The binder covered a mixed surface of a DNA-binding HxlR family transcriptional regulator from Bacillales: a largely nonpolar helical patch of proline, leucine and threonine, a loop rich in basic residues, and strands carrying arginine, aspartate and tyrosine. All structures and mutation effects described here were predicted by computation, not measured.

Target sequence: MSDQLHPGYEPESPCHYRRALEVVSSKWTVLVFYELEKGSKRYSELRKQIEGVTKKMLTQTLRQLERDGLVRRTVYPTVPPTVDYALTPLGLTLIEPMRMLHRWTEAHYDSVLQSRRAYDNEPAPEDAAEPDLAAEPD

Starting nanobody (VHH): EVQLVESGGGLVQPGGSLTLSCAASGSDISGSVAAWYRQAPGKKRELVAGIDDDGDTHYADSVKGRFTISRDNAKNSVYLQMNSLRAEDTAVYYCAVYGTPDDREVHWGQGTLVTVSS

In silico complex, binder last:
């Protein structure tokens, strides 16, 4: 009943879309996905292959991905026990979207940089209001 | 060392059905994520379907409702039931397993050709 009184309350598209963008734009998430596309990995292997990642950042990233159902942690009964991380079937579906964004940047980001240089080199009109830049950098 | 052998491909008319099988040997894949990929001539290899060790599945949009991935851990095998086949489904289909305790690399089969044509 109350859901019908708030027609936008089902945040199906805008909220879910924004959350998905946060996942695909995370530097550490992208690098974890690329490593796990090659197969399952131990924590130490991910740490070694992902240059610059700290233990805190990798652990935090893996926990979030596991919570979202994109990565799974499996303990194998070897001696000693082996712990592996792997992409789930849901996680596998995100590889191509990430690649599509990457391909766009390879093809077009020079044009973005050129536009930014042109904008930054033009004098601001005296009467123009500046946009709120605090909303953009995130 | 896991080895994957696909079978069940062939020539089929549009609207027809095929069942692909992927038999694993050399290692137990029951704890692994498995997937089917396909590659049409001149195109990149693409994910078709995936299944985890709990049986949870996910599908590419282009095959949802028509294809079903399943596994039989007792037979160490993964299957792809393909229904309502279309010409655009013509491709070489590959089975993949995303690591085992013995070898954490992704493992690929040799592929099986599916041709959908009149």
């Amino acid at each position: 009943m109350s859901d019908q009184l708030h027609p936008g309350y089902e945040p199906e598209s805008p909220c879910h879309y924004r959350r998905a963008l946060e996942v695909v734009s995370s530097k550490w998430t992208v690098l974890v996905f690329y490593e796990l596309e090659k197969g399952s990995k131990r924590y130490s292997e991910l740490r070694k292959q992902i240059e610059g990642v700290t233990k805190k950042m990798l652990t935090q990233t893996l926990r979030q991905l596991e919570r979202d159902g994109l990565v799974r942690r499996t303990v194998y009964p070897t001696v000693p026990p082996t712990v592996d991380y792997a992409l789930t079937p849901l996680g596998l579906t995100l590889i191509e979207p990430m690649r599509m964004l990457h391909r766009w940047t390879e093809a077009h980001y020079d044009s973005v940089l050129q536009s930014r240089r042109a904008y930054d080199n033009e004098p601001a009109p005296e009467d123009a209001a500046e946009p709120d830049l605090a909303a953009e950098p995130d | 060392e896991v080895q994957l052998v696909e079978s069940g491909g062939g020539l089929v008319q549009p609207g027809g059905s095929l069942t692909l099988s992927c038999a694993a040997s050399g290692s137990d894949i029951s704890g692994s994520v498995a997937a089917w990929y396909r590659q049409a001539p001149g195109k990149k290899r693409e994910l078709v379907a995936g299944i985890d060790d709990d049986g949870d599945t996910h599908y590419a949009d282009s095959v949802k409702g028509r294809f079903t991935i399943s596994r039989d851990n007792a037979k160490n095998s993964v299957y792809l039931q393909m229904n309502s086949l279309r010409a655009e489904d013509t491709a070489v289909y590959y089975c993949a397993v995303y690591g085992t305790p013995d070898d954490r690399e992704v493992h690929w089969g040799q592929g099986t050709l599916v041709t959908v044509s009149s």

Residues are numbered sequentially along each chain, without an antibody numbering scheme. In the starting model, binder V33 in CDR1 and D52 and H58 in CDR2 gathered around target P89, while framework L47 rested on target L92 and T93. Binder D53 paired with target R72, and CDR3 ran along the target loop from G39 to R42. Each variant was built on, and compared with, the baseline, meaning the best design up to that point.

## Y98→G

Y98→G in CDR3 ranked lower than the starting baseline. The tyrosine had lain against target E37 and L92, and glycine has no side chain to cover them. The variant could not be placed reliably on the target, so lost packing and a looser loop are only likely explanations.

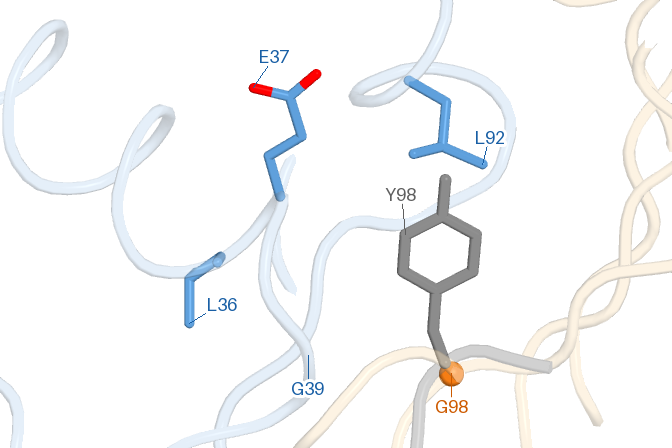
Y98→G laid onto the baseline pose near target E37 and L92, with the old side chain gray, the new residue orange and target residues blue. The close-ups each come from a single predicted structure, whose polar contacts are dashed; the text counts only contacts that most of the models share.

## R104→S

The calculation disfavored R104→S in CDR3. The arginine had touched target S40, R42 and D84, formed a salt bridge with E45, and shared a backbone hydrogen bond with S40. No dependable pose emerged for serine, which could in principle keep the backbone bond but lacks the reach and charge for the salt bridge.

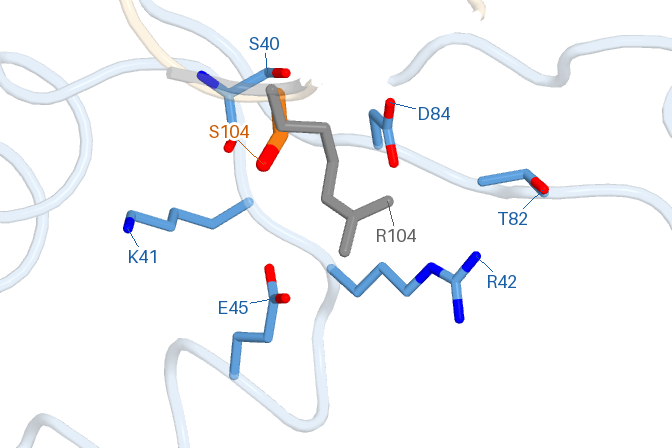
R104→S overlaid on the baseline pose, with target S40, R42, E45 and D84.

## P101→F and R104→K

Together, the CDR3 mutations P101→F and R104→K ranked lower. Binder P101 had rested on target Y76, and phenylalanine exchanged its backbone constraint for bulk. Lysine kept the charge at 104 but lacked arginine's flat, hydrogen-bonding guanidinium group. The pose was uncertain, and neither mutation could be blamed separately.

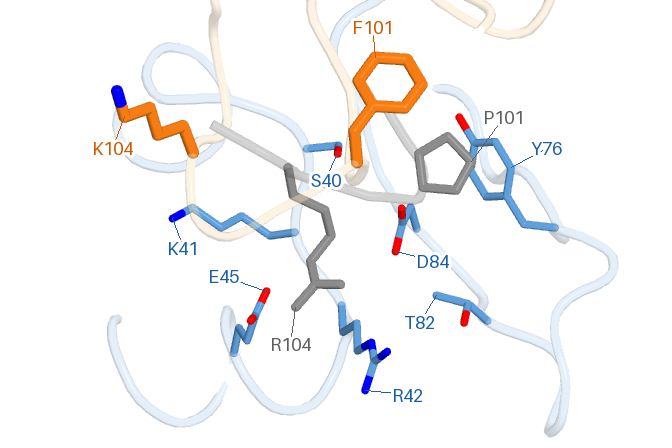
P101→F and R104→K on the baseline pose, with target R42, E45, Y76 and D84.

## R104→E

Reversing the charge with R104→E was also disfavored. Glutamate might have been expected to suit target R42, which lay close to the binder's arginine, but it would also have faced the acidic target residues E45 and D84. That conflict is a plausible cause, although the model gave no trustworthy placement.

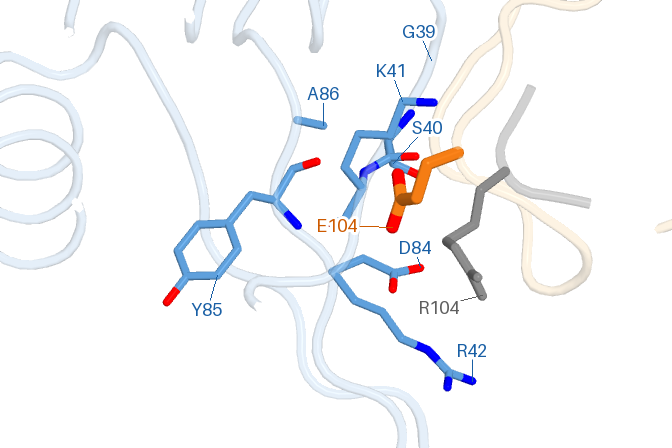
R104→E superimposed on the baseline pose beside target S40, R42 and D84.

## V33→W

V33→W in CDR1 ranked below the baseline. The compact valine had sat directly against target P89, and the much larger indole probably did not fit there. No clear binding mode was predicted, and the starting design remained the baseline.

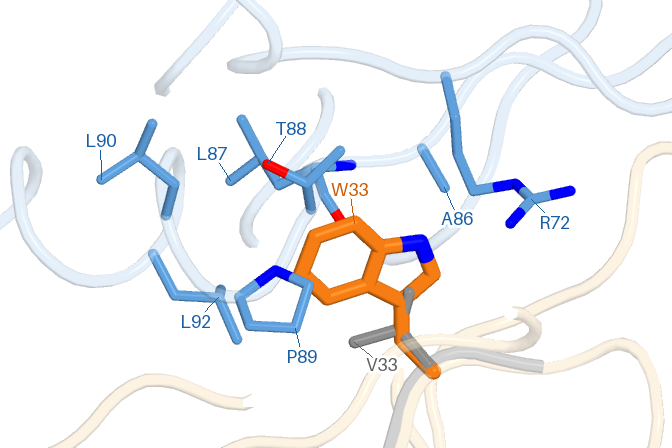
V33→W laid onto the baseline pose near target L87, P89 and L92.

## D54→R

D54→R in CDR2 ranked higher and became the baseline. The aspartate had only grazed target R72, whereas the arginine packed against it despite their shared positive charge. Guanidinium groups can stack, and nearby binder acids such as D53 may have offset the repulsion enough for the added contact to help.

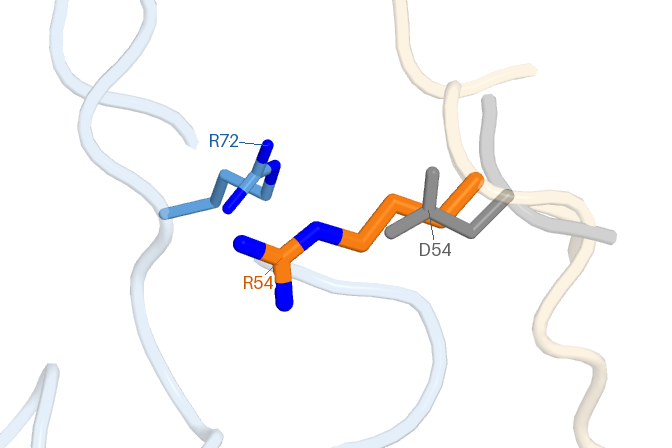
D54→R beside target R72.

## G50→D and G99→P

The pairing of G50→D in CDR2 with G99→P in CDR3 was strongly disfavored. Binder G50 had made glancing contact with target P89, as had binder G99 with target S40. Aspartate may have crowded a nonpolar spot with charge, or proline may have distorted CDR3. The variant had no settled pose, and the two effects could not be separated.

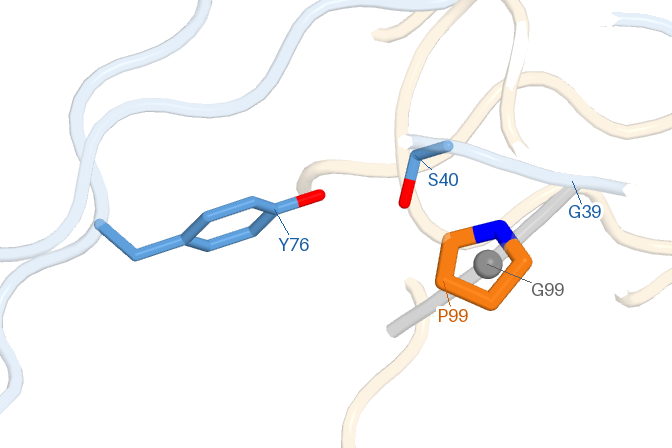
G99→P overlaid on the baseline pose, with target G39, S40 and Y76.

## R104→N

R104→N ranked far lower. In this baseline the arginine formed its salt bridge with target D84, while still contacting target S40 and R42. The shorter, neutral asparagine yielded no reliable complex. As with serine, lysine and glutamate, the result suggested that the site needed arginine's combination of length, shape and charge.

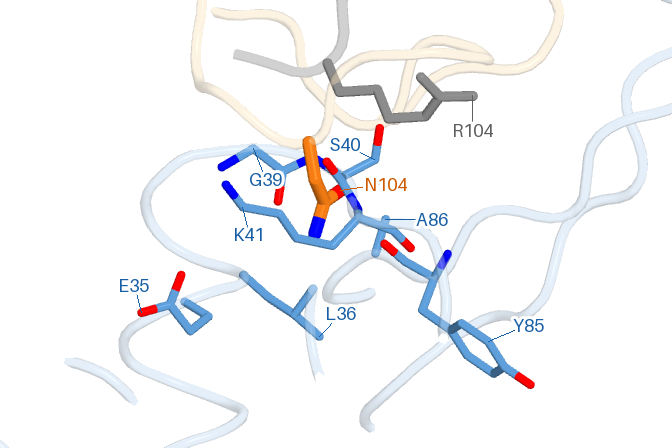
R104→N on the baseline pose near target G39, S40 and K41.

## R54→E

The calculation disfavored R54→E, so arginine stayed. Glutamate kept the contact with target R72 and replaced a like-charge pairing with a salt bridge, which looked like better chemistry. These contacts did not explain the result: an added salt bridge was no guarantee of a higher rank.

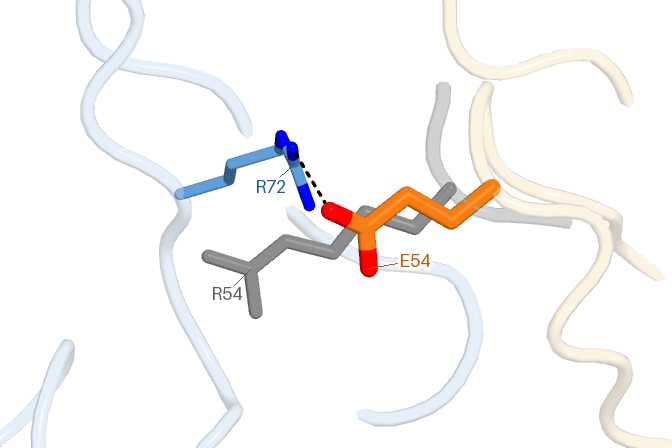
R54→E next to target R72.

## T100→S

T100→S in CDR3 ranked far below the baseline. The threonine had no consistent contact with the target, yet removing its methyl group left the complex without a dependable pose. The interface offered no explanation, though the branched side chain may have helped hold the loop in shape.

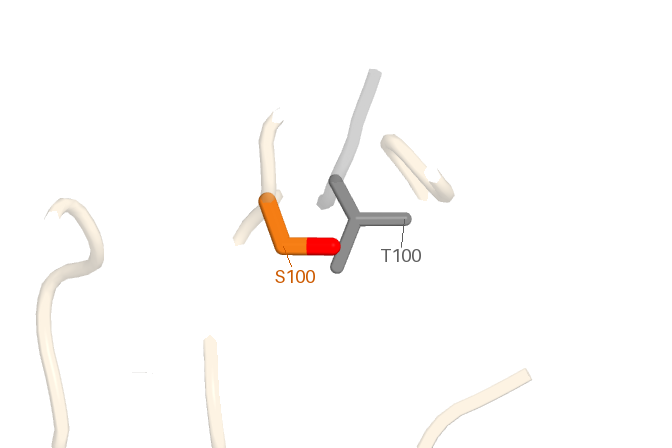
T100→S, with no target residue near enough to be drawn.

## D53→S

D53→S in CDR2 ranked about level with the baseline and was not adopted. The aspartate's salt bridge with target R72 gave way to a marginal contact from serine. That bridge apparently contributed little overall, perhaps because water competes well for such charges.

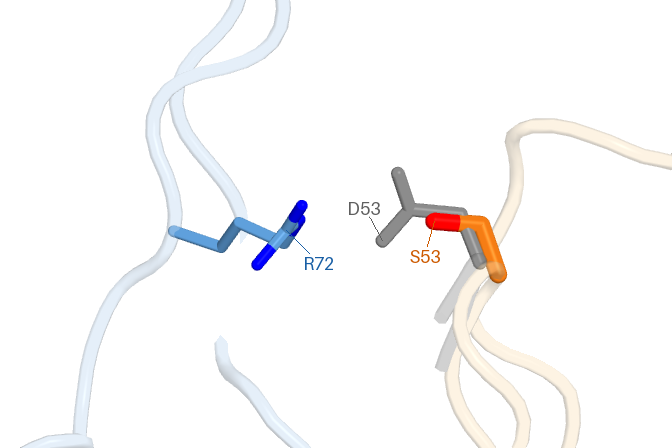
D53→S alongside target R72.

## D53→H

At the same position, D53→H was disfavored. Histidine lay against target R72 without forming a salt bridge. Since serine had given up that bridge at no evident cost, the ring's bulk or its fit beside the arginine was the likelier problem.

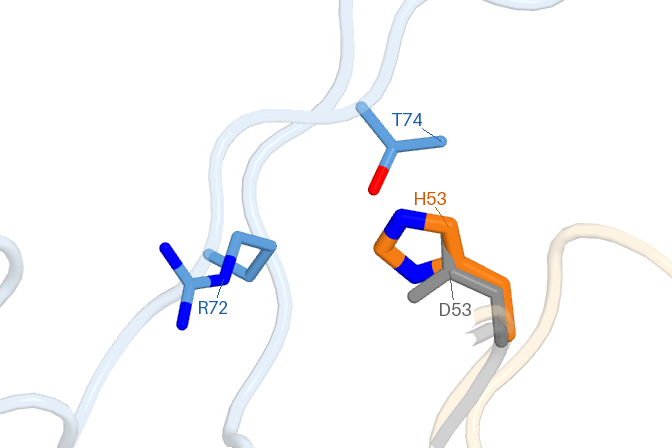
D53→H with target R72 and T74.

## V33→T

V33→T was favored by the calculation and carried forward. Threonine, close to valine in shape, kept the contact with target P89 and added a hydrogen bond to the backbone of target L87. Elsewhere, binder Y98 gained a backbone hydrogen bond with target S40. The benefit plausibly came from supplying a polar partner without extra bulk.

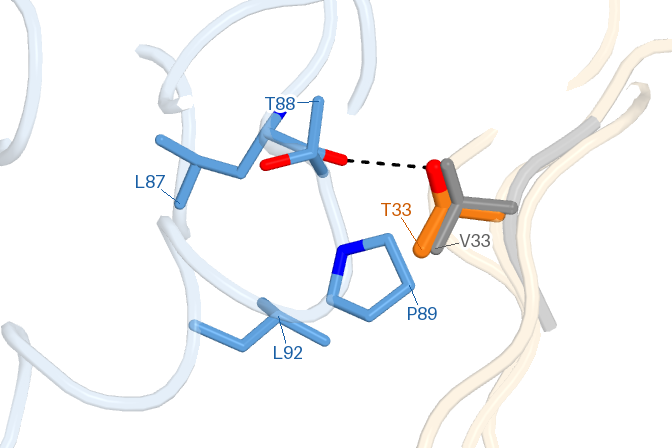
V33→T among target L87, T88, P89 and L92.

## D52→R

D52→R in CDR2 ranked far lower than the new baseline. The aspartate had sat against target P89, and the variant could not be positioned with confidence. Arginine may have been too long for that space, or added too much positive charge near target R72 and binder R54.

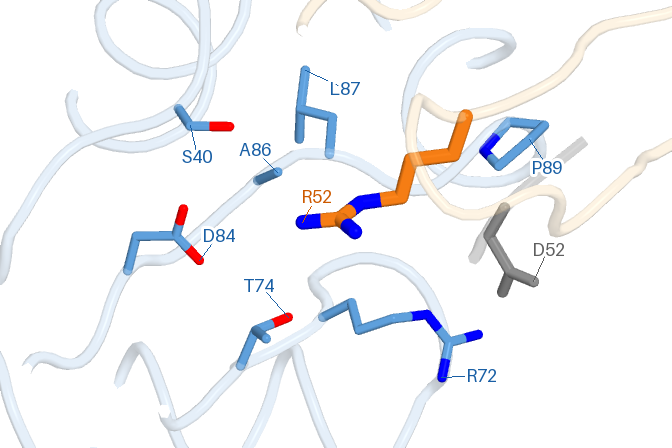
D52→R near target R72, D84 and P89.

## R104→S and V106→A

The calculation strongly disfavored R104→S combined with V106→A. These CDR3 residues had held the target loop through backbone hydrogen bonds and side-chain packing, R104 at target S40 and V106 at target K38. Trimming both left no reliable pose. R104→S had already ranked lower on an earlier baseline, but the share due to V106→A was not isolated.

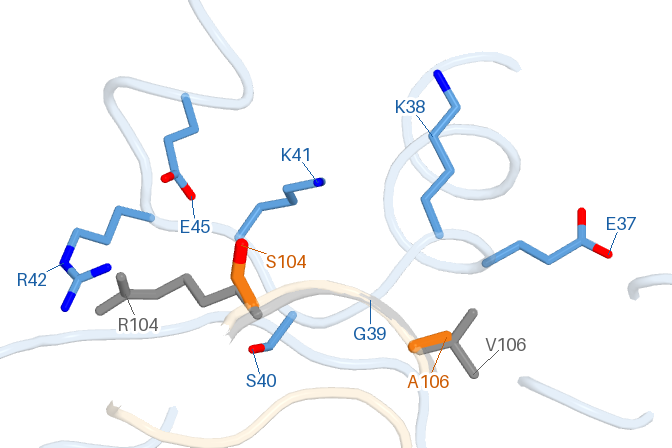
R104→S and V106→A with target K38, S40, R42 and E45.

## R54→E and H58→L

R54→E with H58→L, both in CDR2, ranked far lower. Glutamate again formed a salt bridge with target R72, while leucine kept histidine's contacts with target P89 and T93 and added L90. Nothing in these contacts accounted for the drop. R54→E had been disfavored before, so the loss could not simply be assigned to leucine.

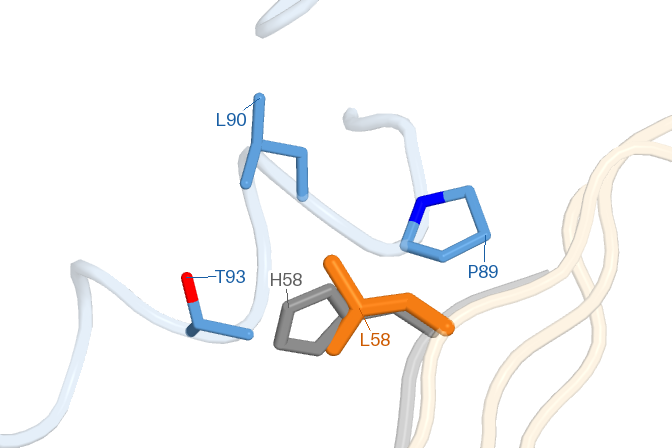
H58→L beside target P89, L90 and T93.

## D53→S and H58→A

D53→S with H58→A ranked higher, and both mutations entered the baseline. Serine made no lasting target contact, but binder D52 and D56 now formed salt bridges with target R72. Alanine kept contact with target P89 and gave up T93, while binder T33 lost its packing against P89.

The smaller side chains may have let CDR2 settle differently around target R72. D53→S alone had been neutral, which hinted at a role for alanine, but that comparison preceded V33→T, so the credit stayed with the pair.

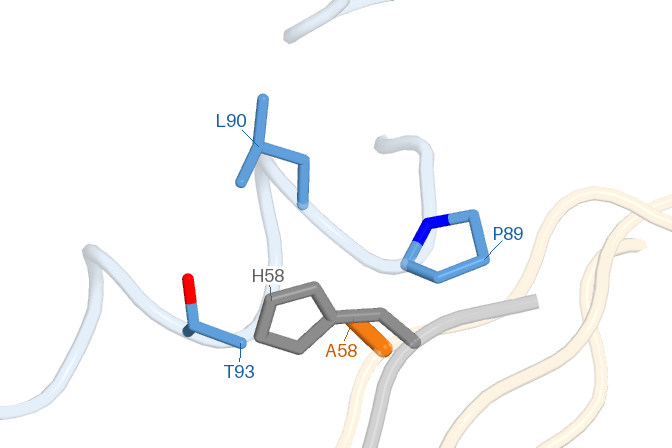
H58→A beside target P89, L90 and T93.

## G50→V

G50→V was strongly disfavored by the calculation. Where glycine had only brushed target P89, valine pressed against both P89 and L92, and binder E105 gained a salt bridge with target K41. However, the backbone hydrogen bond between binder Y98 and target S40 disappeared. The added bulk may have acted as a wedge, shifting CDR3 along the target loop.

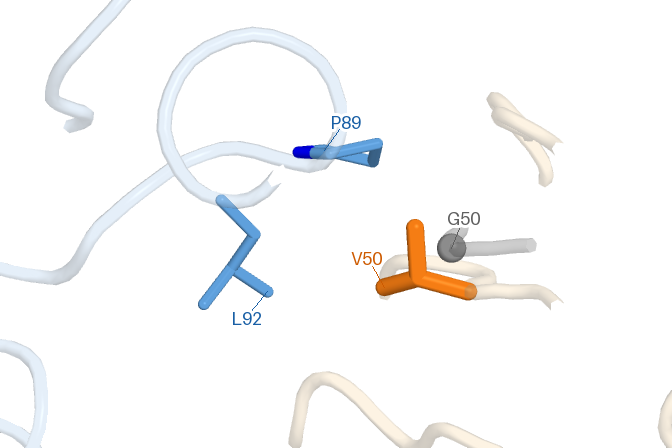
G50→V with target P89 and L92.

## The resulting design

The best design overall came from the D53→S and H58→A variant, which also carried D54→R and V33→T. It ranked far higher than the start, and its interface was predicted with confidence.

Final sequence: EVQLVESGGGLVQPGGSLTLSCAASGSDISGSTAAWYRQAPGKKRELVAGIDSRGDTAYADSVKGRFTISRDNAKNSVYLQMNSLRAEDTAVYYCAVYGTPDDREVHWGQGTLVTVSS

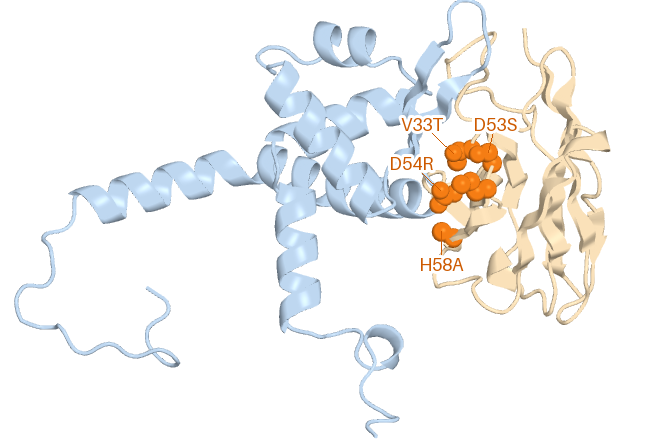
The whole final complex, with the target pale blue, the binder pale orange and side chains that differ from the start as orange spheres.

## What this target wants from a binder

Around target P89, the predictions favored small binder residues: glycine at 50, threonine at 33 to reach the backbone of target L87, and alanine at 58 when paired with serine at 53. Framework L47 covered target L92 and T93 but was never varied. At target R72, the preferred arrangement combined salt bridges from binder D52 and D56 with packing by R54, which outranked both acidic alternatives.

Along the target's basic loop, the predictions favored leaving CDR3 intact. Binder Y98 supplied an aromatic ring against target E37 and L92, and R104 outranked every replacement tried. Both made backbone hydrogen bonds with target S40. Binder T100 mattered despite lacking a steady contact. Binder P101 and V106 met target Y76 and K38 respectively, although each was changed only alongside another mutation.

The calculations argued against bulk at binder positions 33, 50 and 53, arginine at 52, and shorter side chains at 98, 100 and 104. Extra contacts and complementary charges did not reliably raise a variant's rank, so they are best weighed against their predicted effect on the backbone pairing between CDR3 and the target loop.